Q: The target is a bacterial dienelactone hydrolase family protein.

Target sequence: MAKTQCPMPNSALPNSQFGFCLGGKMAYLMAARSDADCNVSYYGVTIENNLDESDNIQKPLLMHIAEQDQFVSPEVQEQIKNALSSNPAIAIHSYPGVNHAFARIGGEPYVADAAELANNRTIEFFQAYL

Starting binder sequence: QSLNDLKLEPDKTYTLDGYTLSVERIELDGGIFYQVTYTKPNGEPKMNFIMDSLEDLYYTLDDLFDRLKKIR

In silico complex, binder last:
């Protein structure tokens, strides 16, 4: 039953992981597969394909979800929240009215209020756990 | 010096404000990603950023990096 998990590259194991878009999925996977002290996921895509790993997450994980994410349907967002809401290591924040990449300064989807709120939450999260 | 002042390339290491920044191209789950590890001069803490474009690093993380450097 064990699947061989490909570890992250060998340079040095990180204390924490940020991820945006597909990197947001990798932050989730890092939380499930590694000993990183804490991890942050911004608008991760395809996380729903790996919700069966959620019980492996024991270190803090902060997730920022864009409610109007063009790559992640509302039904998939609900699936993710329902699967993860019972895990006390995981904190999820949803941002109304914003699309994928809302925190990318200079990008078309950028929304300053939501980006600043997400980034402030990320800083407070790292202050607590790094 | 800011992150925008660096010309980031895969498999290279840089110094930014006394911190070590290393860039590595990685393949995971069939996708190609760029892992950027940001490390204090003493080697701790290490922060890892994974994204599918190095350009996102310039536009998304520059301000966040400045704030993260002040933690600890």
């Amino acid at each position: 039953m064990a699947k061989t998990q490909c570890p992250m590259p060998n340079s040095a194991l990180p204390n924490s992981q940020f991820g945006f878009c597909l990197g947001g999925k990798m932050a989730y996977l890092m939380a499930a597969r590694s000993d990183a002290d804490c991890n942050v996921s911004y608008y991760g895509v395809t996380i729903e394909n790996n919700l069966d790993e959620s019980d492996n997450i024991q270190k803090p994980l902060l997730m920022h979800i864009a409610e109007q994410d063009q790559f992640v349907s509302p039904e998939v967002q609900e699936q993710i929240k329902n699967a993860l809401s019972s895990n006390p290591a995981i904190a999820i924040h949803s941002y109304p009215g914003v699309n994928h990449a809302f925190a990318r300064i200079g990008g078309e989807p950028y929304v300053a209020d939501a980006a600043e709120l997400a980034n402030n939450r990320t800083i407070e999260f790292f202050q607590a756990y790094l | 010096q800011s992150l925008n002042d660096l010309k980031l390339e895969p498999d290279k290491t840089y110094t930014l404000d006394g911190y070590t920044l290393s860039v590595e191209r990685i393949e995971l789950d069939g996708g190609i990603f760029y892992q950027v590890t940001y490390t204090k001069p003493n080697g701790e803490p290490k922060m890892n950023f994974i994204m599918d474009s190095l350009e996102d690093l310039y536009y998304t993380l520059d301000d966040l990096f400045d704030r993260l450097k002040k933690i600890r």

A: All structures and binding effects here are computational predictions, with no experimental measurement behind them.

Q: Does F33L, in the binder's third strand, improve predicted recognition of the target?

A: Yes, recognition improves, and this becomes the best design so far. Phe33 lies against target Leu22 and Met26; Leu33 keeps both and adds Gly23. The pose shifts, and binder Leu28 gains target Leu22, Lys25 and Leu29. The smaller side chain probably lets the binder settle closer to this helix.

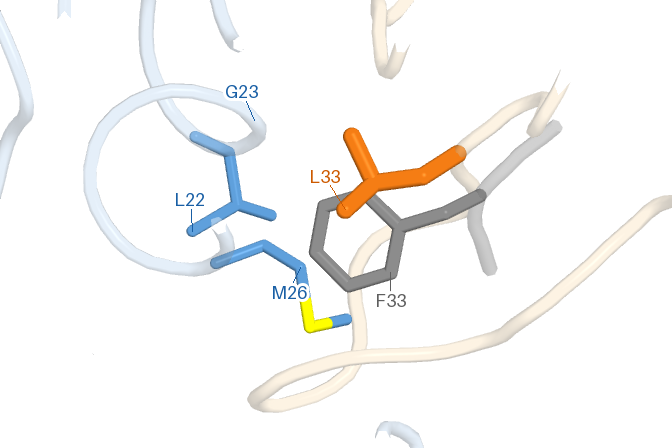
F33L beside target Leu22, Gly23 and Met26, with the old side chain gray, the new one orange and target residues blue. The close-ups each come from a single predicted structure, whose polar contacts are dashed; the discussion ignores those that don't recur across predictions.

Q: True or false: P45A, in a binder loop, would cost some predicted binding.

A: False; binding is retained, with no clear gain, so Pro45 stays. Proline rests against target Leu13, while alanine only grazes Pro14 and Asn15. That loop contact seems to contribute little.

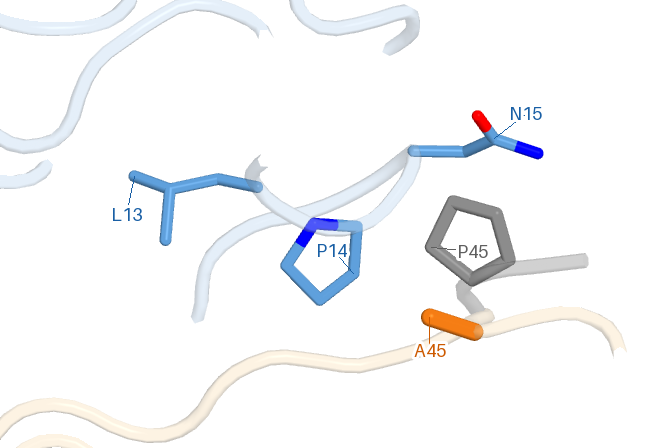
P45A with target Leu13, Pro14 and Asn15.

Q: If M47A and R67Y were the only differences from the best design so far, would predicted binding remain the same?

A: No, it would fall sharply. Met47, in the binder's fourth strand, meets target Ser16, Phe18 and Phe126. Arg67, in its helix, hydrogen-bonds to target Asn120 and leans on Ile123. The variant has no reliable placement, so its contacts cannot be read. Lost hydrophobic bulk, a lost polar partner or both could be responsible.

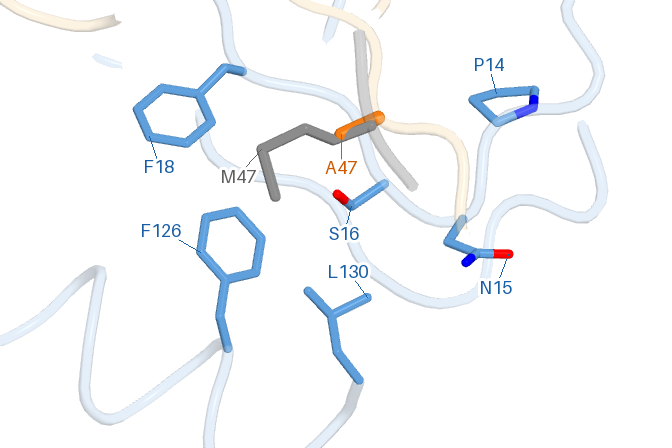
M47A near target Ser16, Phe18 and Phe126, with the variant laid onto the earlier design's pose.

Q: Does M47L alone improve modelled recognition?

A: No; recognition is essentially unaffected, and Met47 stays. Leucine keeps target Phe126 but gives up Ser16 and Phe18. A medium-sized hydrophobic side chain appears sufficient here, even with shorter reach.

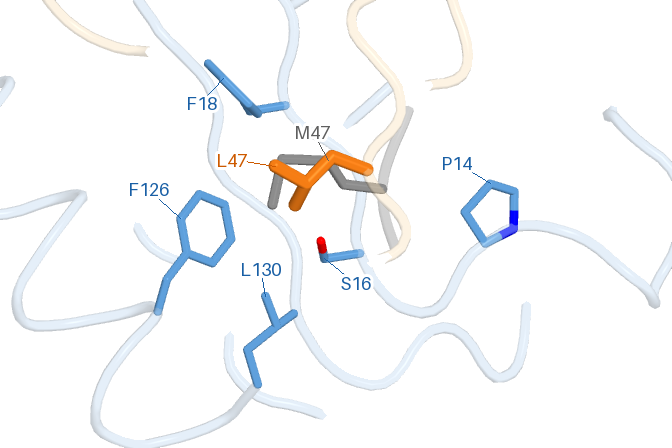
M47L with target Ser16, Phe18 and Phe126.

Q: True or false: Y59I, in the binder's helix, is expected to weaken binding.

A: False; binding holds about level, and the swap is not kept. Both side chains touch target Ile105, suggesting that this nonpolar contact needs neither ring nor hydroxyl. Elsewhere, binder Met51 gains target Phe20 while binder Leu68 loses target Phe18.

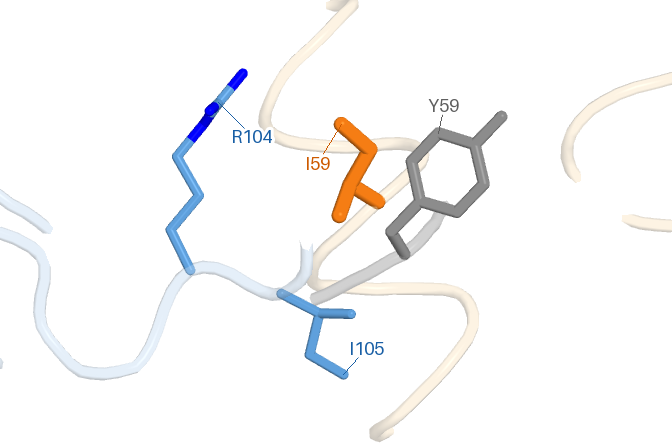
Y59I with target Arg104 and Ile105.

Q: With L33Y and R67E as the only differences, would computed binding stay the same?

A: No, it would decrease, and the model cannot place this variant with confidence. Tyrosine may crowd the spot where Leu33 meets target Leu22, Gly23 and Met26. Glutamate reverses the charge where Arg67 meets target Asn120 and Ile123. Neither swap can be singled out.

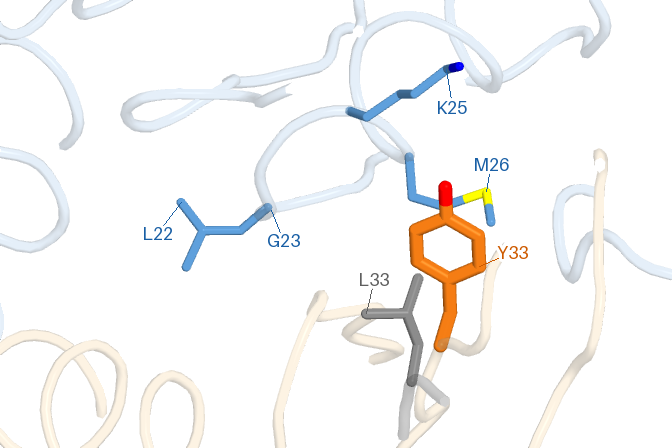
L33Y with target Leu22, Gly23, Lys25 and Met26.

Q: Does I50V, in the binder's fourth strand, improve predicted recognition?

A: No; it is about the same, so Ile50 stays. Valine preserves the backbone hydrogen bonds to target Phe18 and Phe20 and the contacts with Gly23 and Met26. It adds target Gln17, while binder Leu33 loses target Met26. Both residues are beta-branched and suit a strand, which may explain the tolerance.

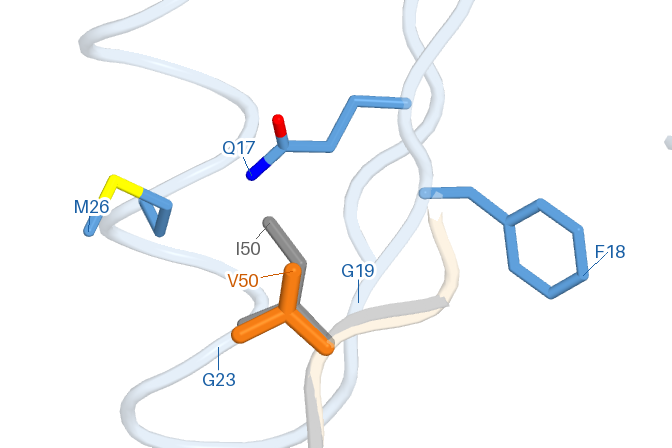
I50V with target Gln17, Phe18, Gly23 and Met26.

Q: True or false: L28A, in the binder's second strand, would cost predicted binding.

A: False; binding is roughly retained, though the swap is not carried forward. Leu28 covers target Leu22, Lys25, Met26 and Leu29, whereas alanine just brushes Met26. Binder Leu33, Tyr59 and Leu68 also lose contacts. These losses do not explain the level outcome.

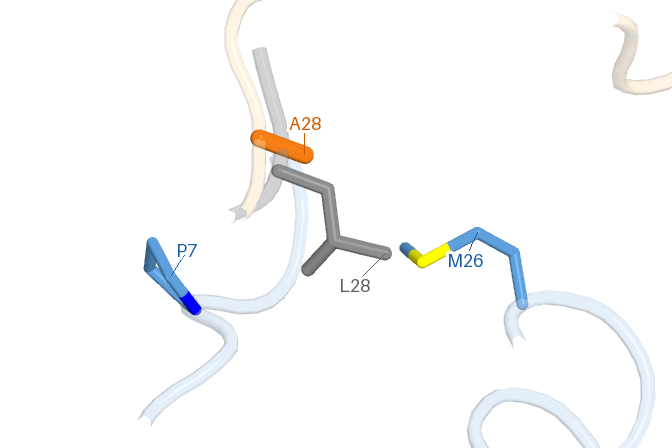
L28A near target Pro7 and Met26, with the old binder laid onto the new pose.

Q: If only L33S and I50L were changed, would modelled binding remain the same?

A: No, it would decrease. Ser33 scarcely reaches target Leu22 and abandons Gly23 and Met26, while binder Leu28 loses target Lys25 and Leu29. Leu50 keeps isoleucine's backbone bonds and side-chain contacts. That points toward the small, polar serine leaving a hydrophobic patch uncovered, although the swaps are not separated.

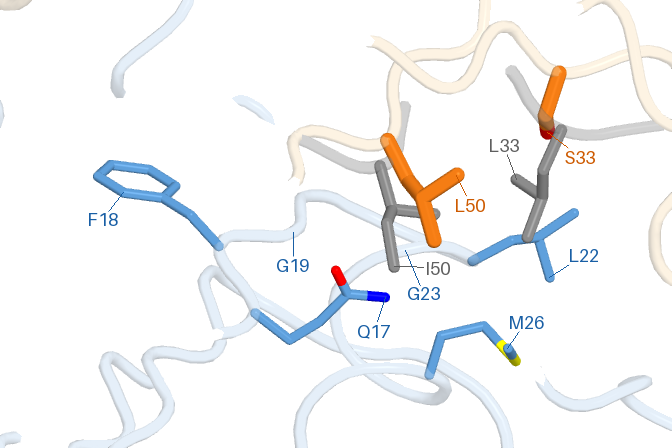
I50L and L33S with target Phe18, Leu22, Gly23 and Met26.

Q: Do N48M and D56Q together improve predicted recognition?

A: No, recognition worsens, and the binder takes a different pose. Asn48, in the fourth strand, pairs its backbone with target Ser16 and Phe18 and hydrogen-bonds to Gln17. Met48 instead meets target Met30 and Ala36 and pairs with Cys38 and Val40. In the helix, neutral Gln56 still touches target Arg104 but lacks aspartate's salt bridge. Either polar interaction might help hold the earlier arrangement.

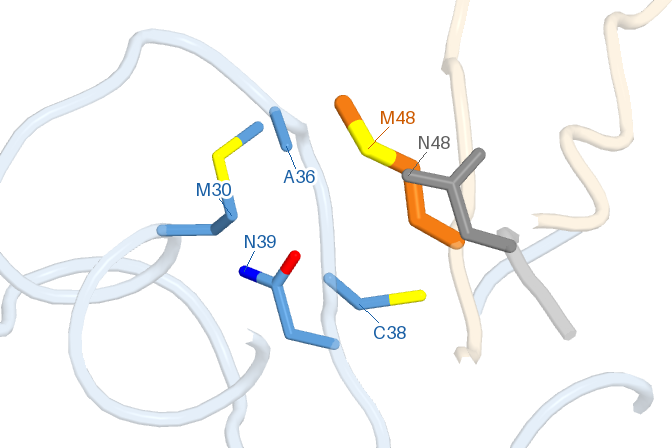
N48M near target Met30, Ala36 and Cys38, with the old binder laid onto the new pose.

Q: True or false: E24D with L33W would cost some computed binding.

A: True, binding weakens. Binder position 24, in the second strand, has no lasting target contact either way. Trp33 keeps only target Met26, the pose shifts, and binder Leu28 loses target Leu22, Lys25 and Leu29. New contacts, including a salt bridge from binder Asp29 to target Arg33, do not compensate. Tryptophan's bulk is the likelier cause, fitting the earlier preference for leucine over phenylalanine.

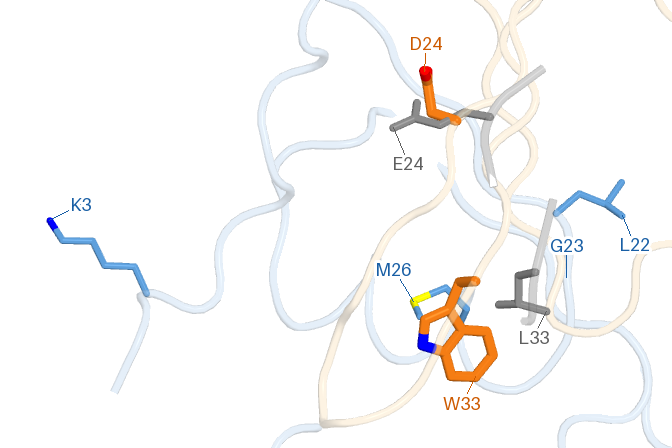
L33W and E24D with target Lys3, Leu22, Gly23 and Met26.

Q: If T60S, in the binder's helix, were the only difference, would predicted binding remain the same?

A: Yes, about the same, and Thr60 stays. Without threonine's methyl group, serine leaves target Phe20 and only skims Ala103, Arg104 and Ile105. Binder Tyr59 loses target Ile105, while binder Ile71 gains target Ile123. The methyl contact seems dispensable in this design.

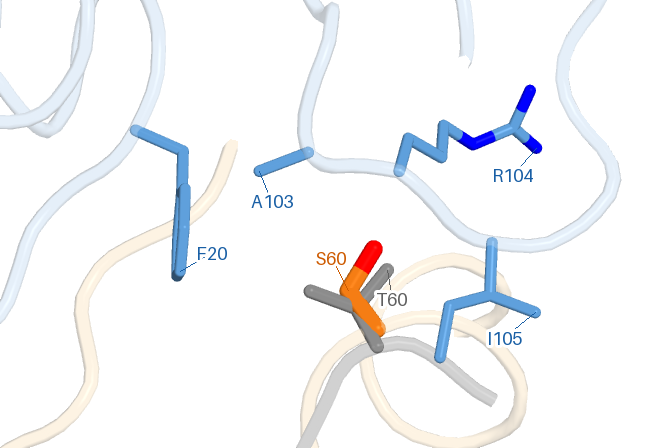
T60S with target Phe20, Ala103, Arg104 and Ile105.

Q: Do E24R and L28F improve modelled recognition?

A: Yes, it improves, and both swaps join the best design so far. Arg24, like the glutamate, makes no persistent target contact. Phe28 meets the same target residues as leucine: Leu22, Lys25, Met26 and Leu29. Its broader ring may cover them more fully, but the charge reversal could also contribute, and the contacts do not settle the matter.

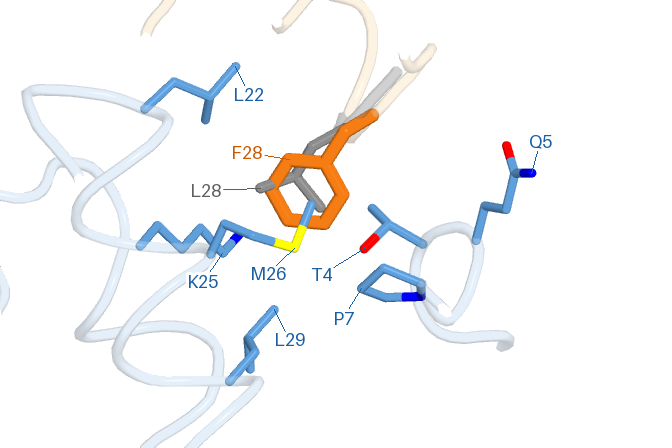
L28F with target Leu22, Lys25, Met26 and Leu29.

Q: True or false: L57M, in the binder's helix, would cost predicted binding.

A: False; it gains a great deal and is carried forward. Leu57 has no consistent target contact, whereas Met57 reaches target Phe20 and Arg104. Binder Thr60 gains a hydrogen bond to the backbone of target Ile105, and binder Leu64 moves from target Phe18 to Phe20. Binder Asn48 trades its bond to target Gln17 for one to the Ser16 backbone. Methionine's longer, flexible chain plausibly fills space that branched leucine cannot.

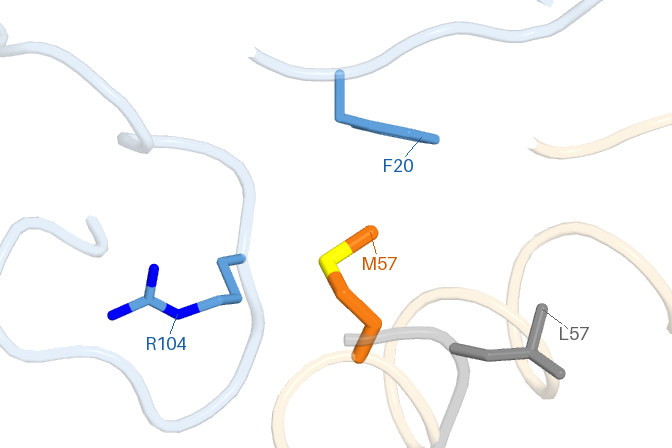
L57M with target Phe20 and Arg104.

Q: With D52K, in a binder loop, as the only difference, would binding be expected to stay the same?

A: No, it would drop steeply. Asp52 hardly touches target Cys21, while lysine lies against Cys21 and Leu22. However, binder Met57 loses target Phe20 and Arg104, and binder Asn48 switches back from the target's Ser16 backbone to Gln17. The longer, positive side chain may disturb the fit around Met57, at a cost that outweighs its own contacts.

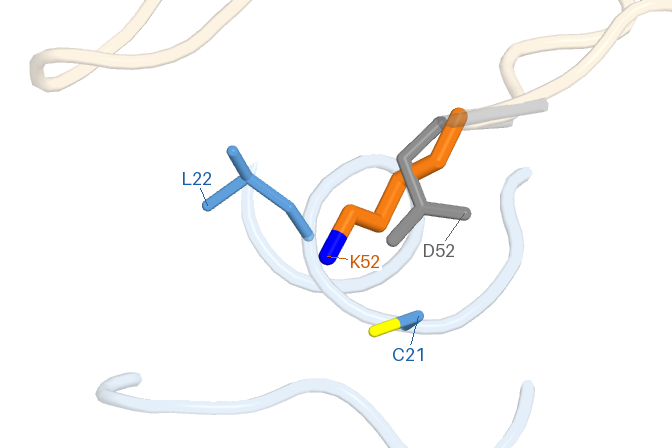
D52K with target Cys21 and Leu22.

Q: Does F28D improve predicted recognition?

A: No, recognition worsens. Aspartate keeps none of the ring's contacts with target Leu22, Lys25, Met26 and Leu29. Binder Asp29 loses its salt bridge to target Lys25, and binder Leu33 loses target Gly23. Since alanine is tolerated here in an earlier design, a charge facing this largely hydrophobic patch may matter as well as lost bulk.

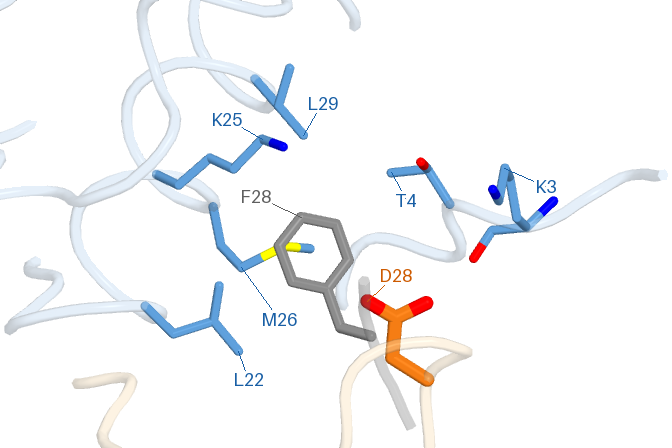
F28D with target Leu22, Lys25, Met26 and Leu29.

Q: True or false: F49M, in the binder's fourth strand, would cost modelled binding.

A: True, some binding is lost. Methionine still touches target Phe18, as phenylalanine does. But binder Lys46 and Asn48 lose hydrogen bonds to the backbone of target Ser16, and binder Thr60 loses target Phe20. The rigid ring may brace the strand pairing better than a flexible chain.

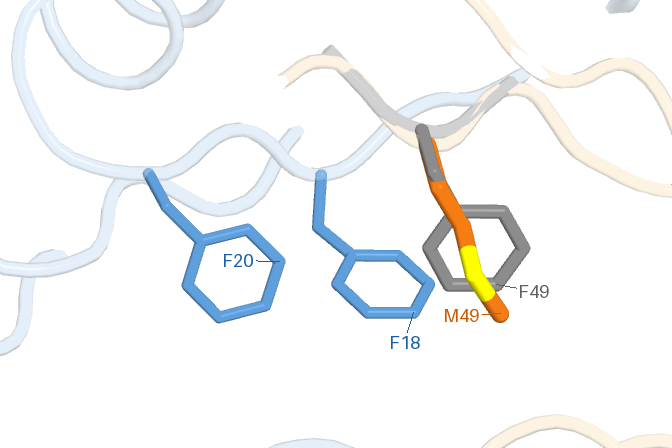
F49M with target Phe18 and Phe20.

Q: If E44I and F49L were the only differences, would predicted binding remain the same?

A: No, it would be much weaker. Binder loop position 44 makes no regular target contact with either residue. Leu49 touches target Phe20 as well as Phe18, yet binder Met57 loses target Phe20 and Arg104, and binder Asn48 loses its extra bond to the target's Ser16 backbone. This again suggests that the ring supports its neighbors, though E44I may share the blame.

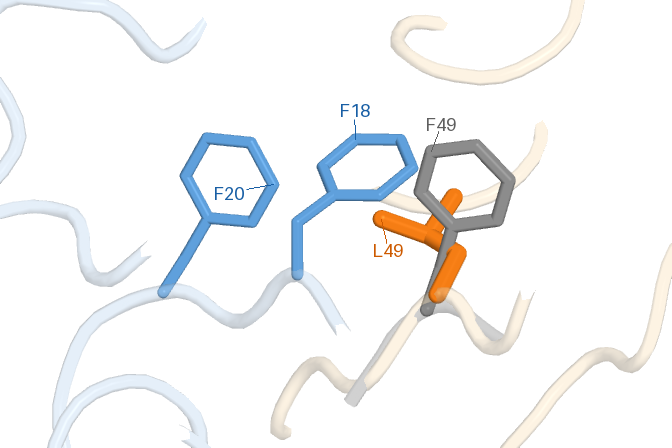
F49L with target Phe18 and Phe20.

Q: Which design is best overall?

A: The one carrying F33L, E24R, L28F and L57M. It is predicted to bind far better than the start, with a confidently modelled interface.

Final binder sequence: QSLNDLKLEPDKTYTLDGYTLSVRRIEFDGGILYQVTYTKPNGEPKMNFIMDSLEDMYYTLDDLFDRLKKIR

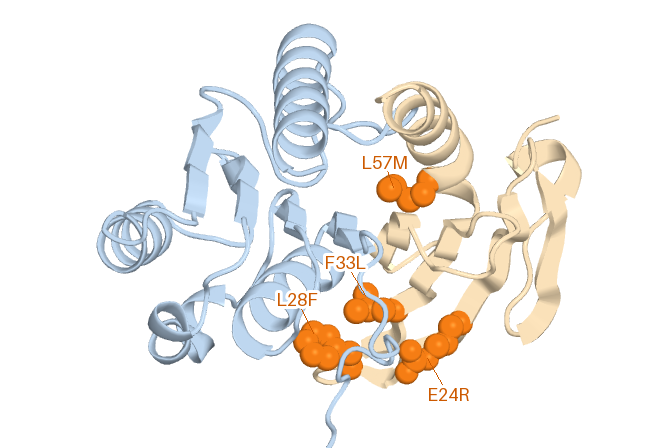
The whole final complex, with the target pale blue, the binder pale orange and side chains that differ from the start as orange spheres.

Q: What does this target want from a binder?

A: The predictions favor a central strand pairing, with the backbones of binder Lys46, Asn48 and Ile50 bonded to target Ser16, Phe18 and Phe20. Along that strand they favor polar asparagine at 48 and an aromatic ring at 49, while accepting methionine or leucine at 47 and isoleucine or valine at 50.

Against the target helix bearing Leu22 and Met26, they favor medium-sized leucine at binder position 33 and an uncharged, nonpolar residue at 28. The best design has phenylalanine there, introduced together with Arg24.

In the binder's helix, the clearest predicted gain comes from Met57 reaching target Phe20 and Arg104. Binder Leu64, Leu68 and Ile71 cover the hydrophobic surface around target Phe18, Phe20, Ile123 and Phe126. Binder Asp56 forms a salt bridge with target Arg104, and binder Arg67 bonds to target Glu116 and Asn120. Both look worth keeping, although they are only replaced alongside other swaps.

The predictions disfavor aspartate at binder position 28, lysine at 52 and giving up the ring at 49. With less certainty, they disfavor bulky aromatics or serine at 33. Above all, they argue against adding a local contact at the expense of the strand pairing or the fit of Met57.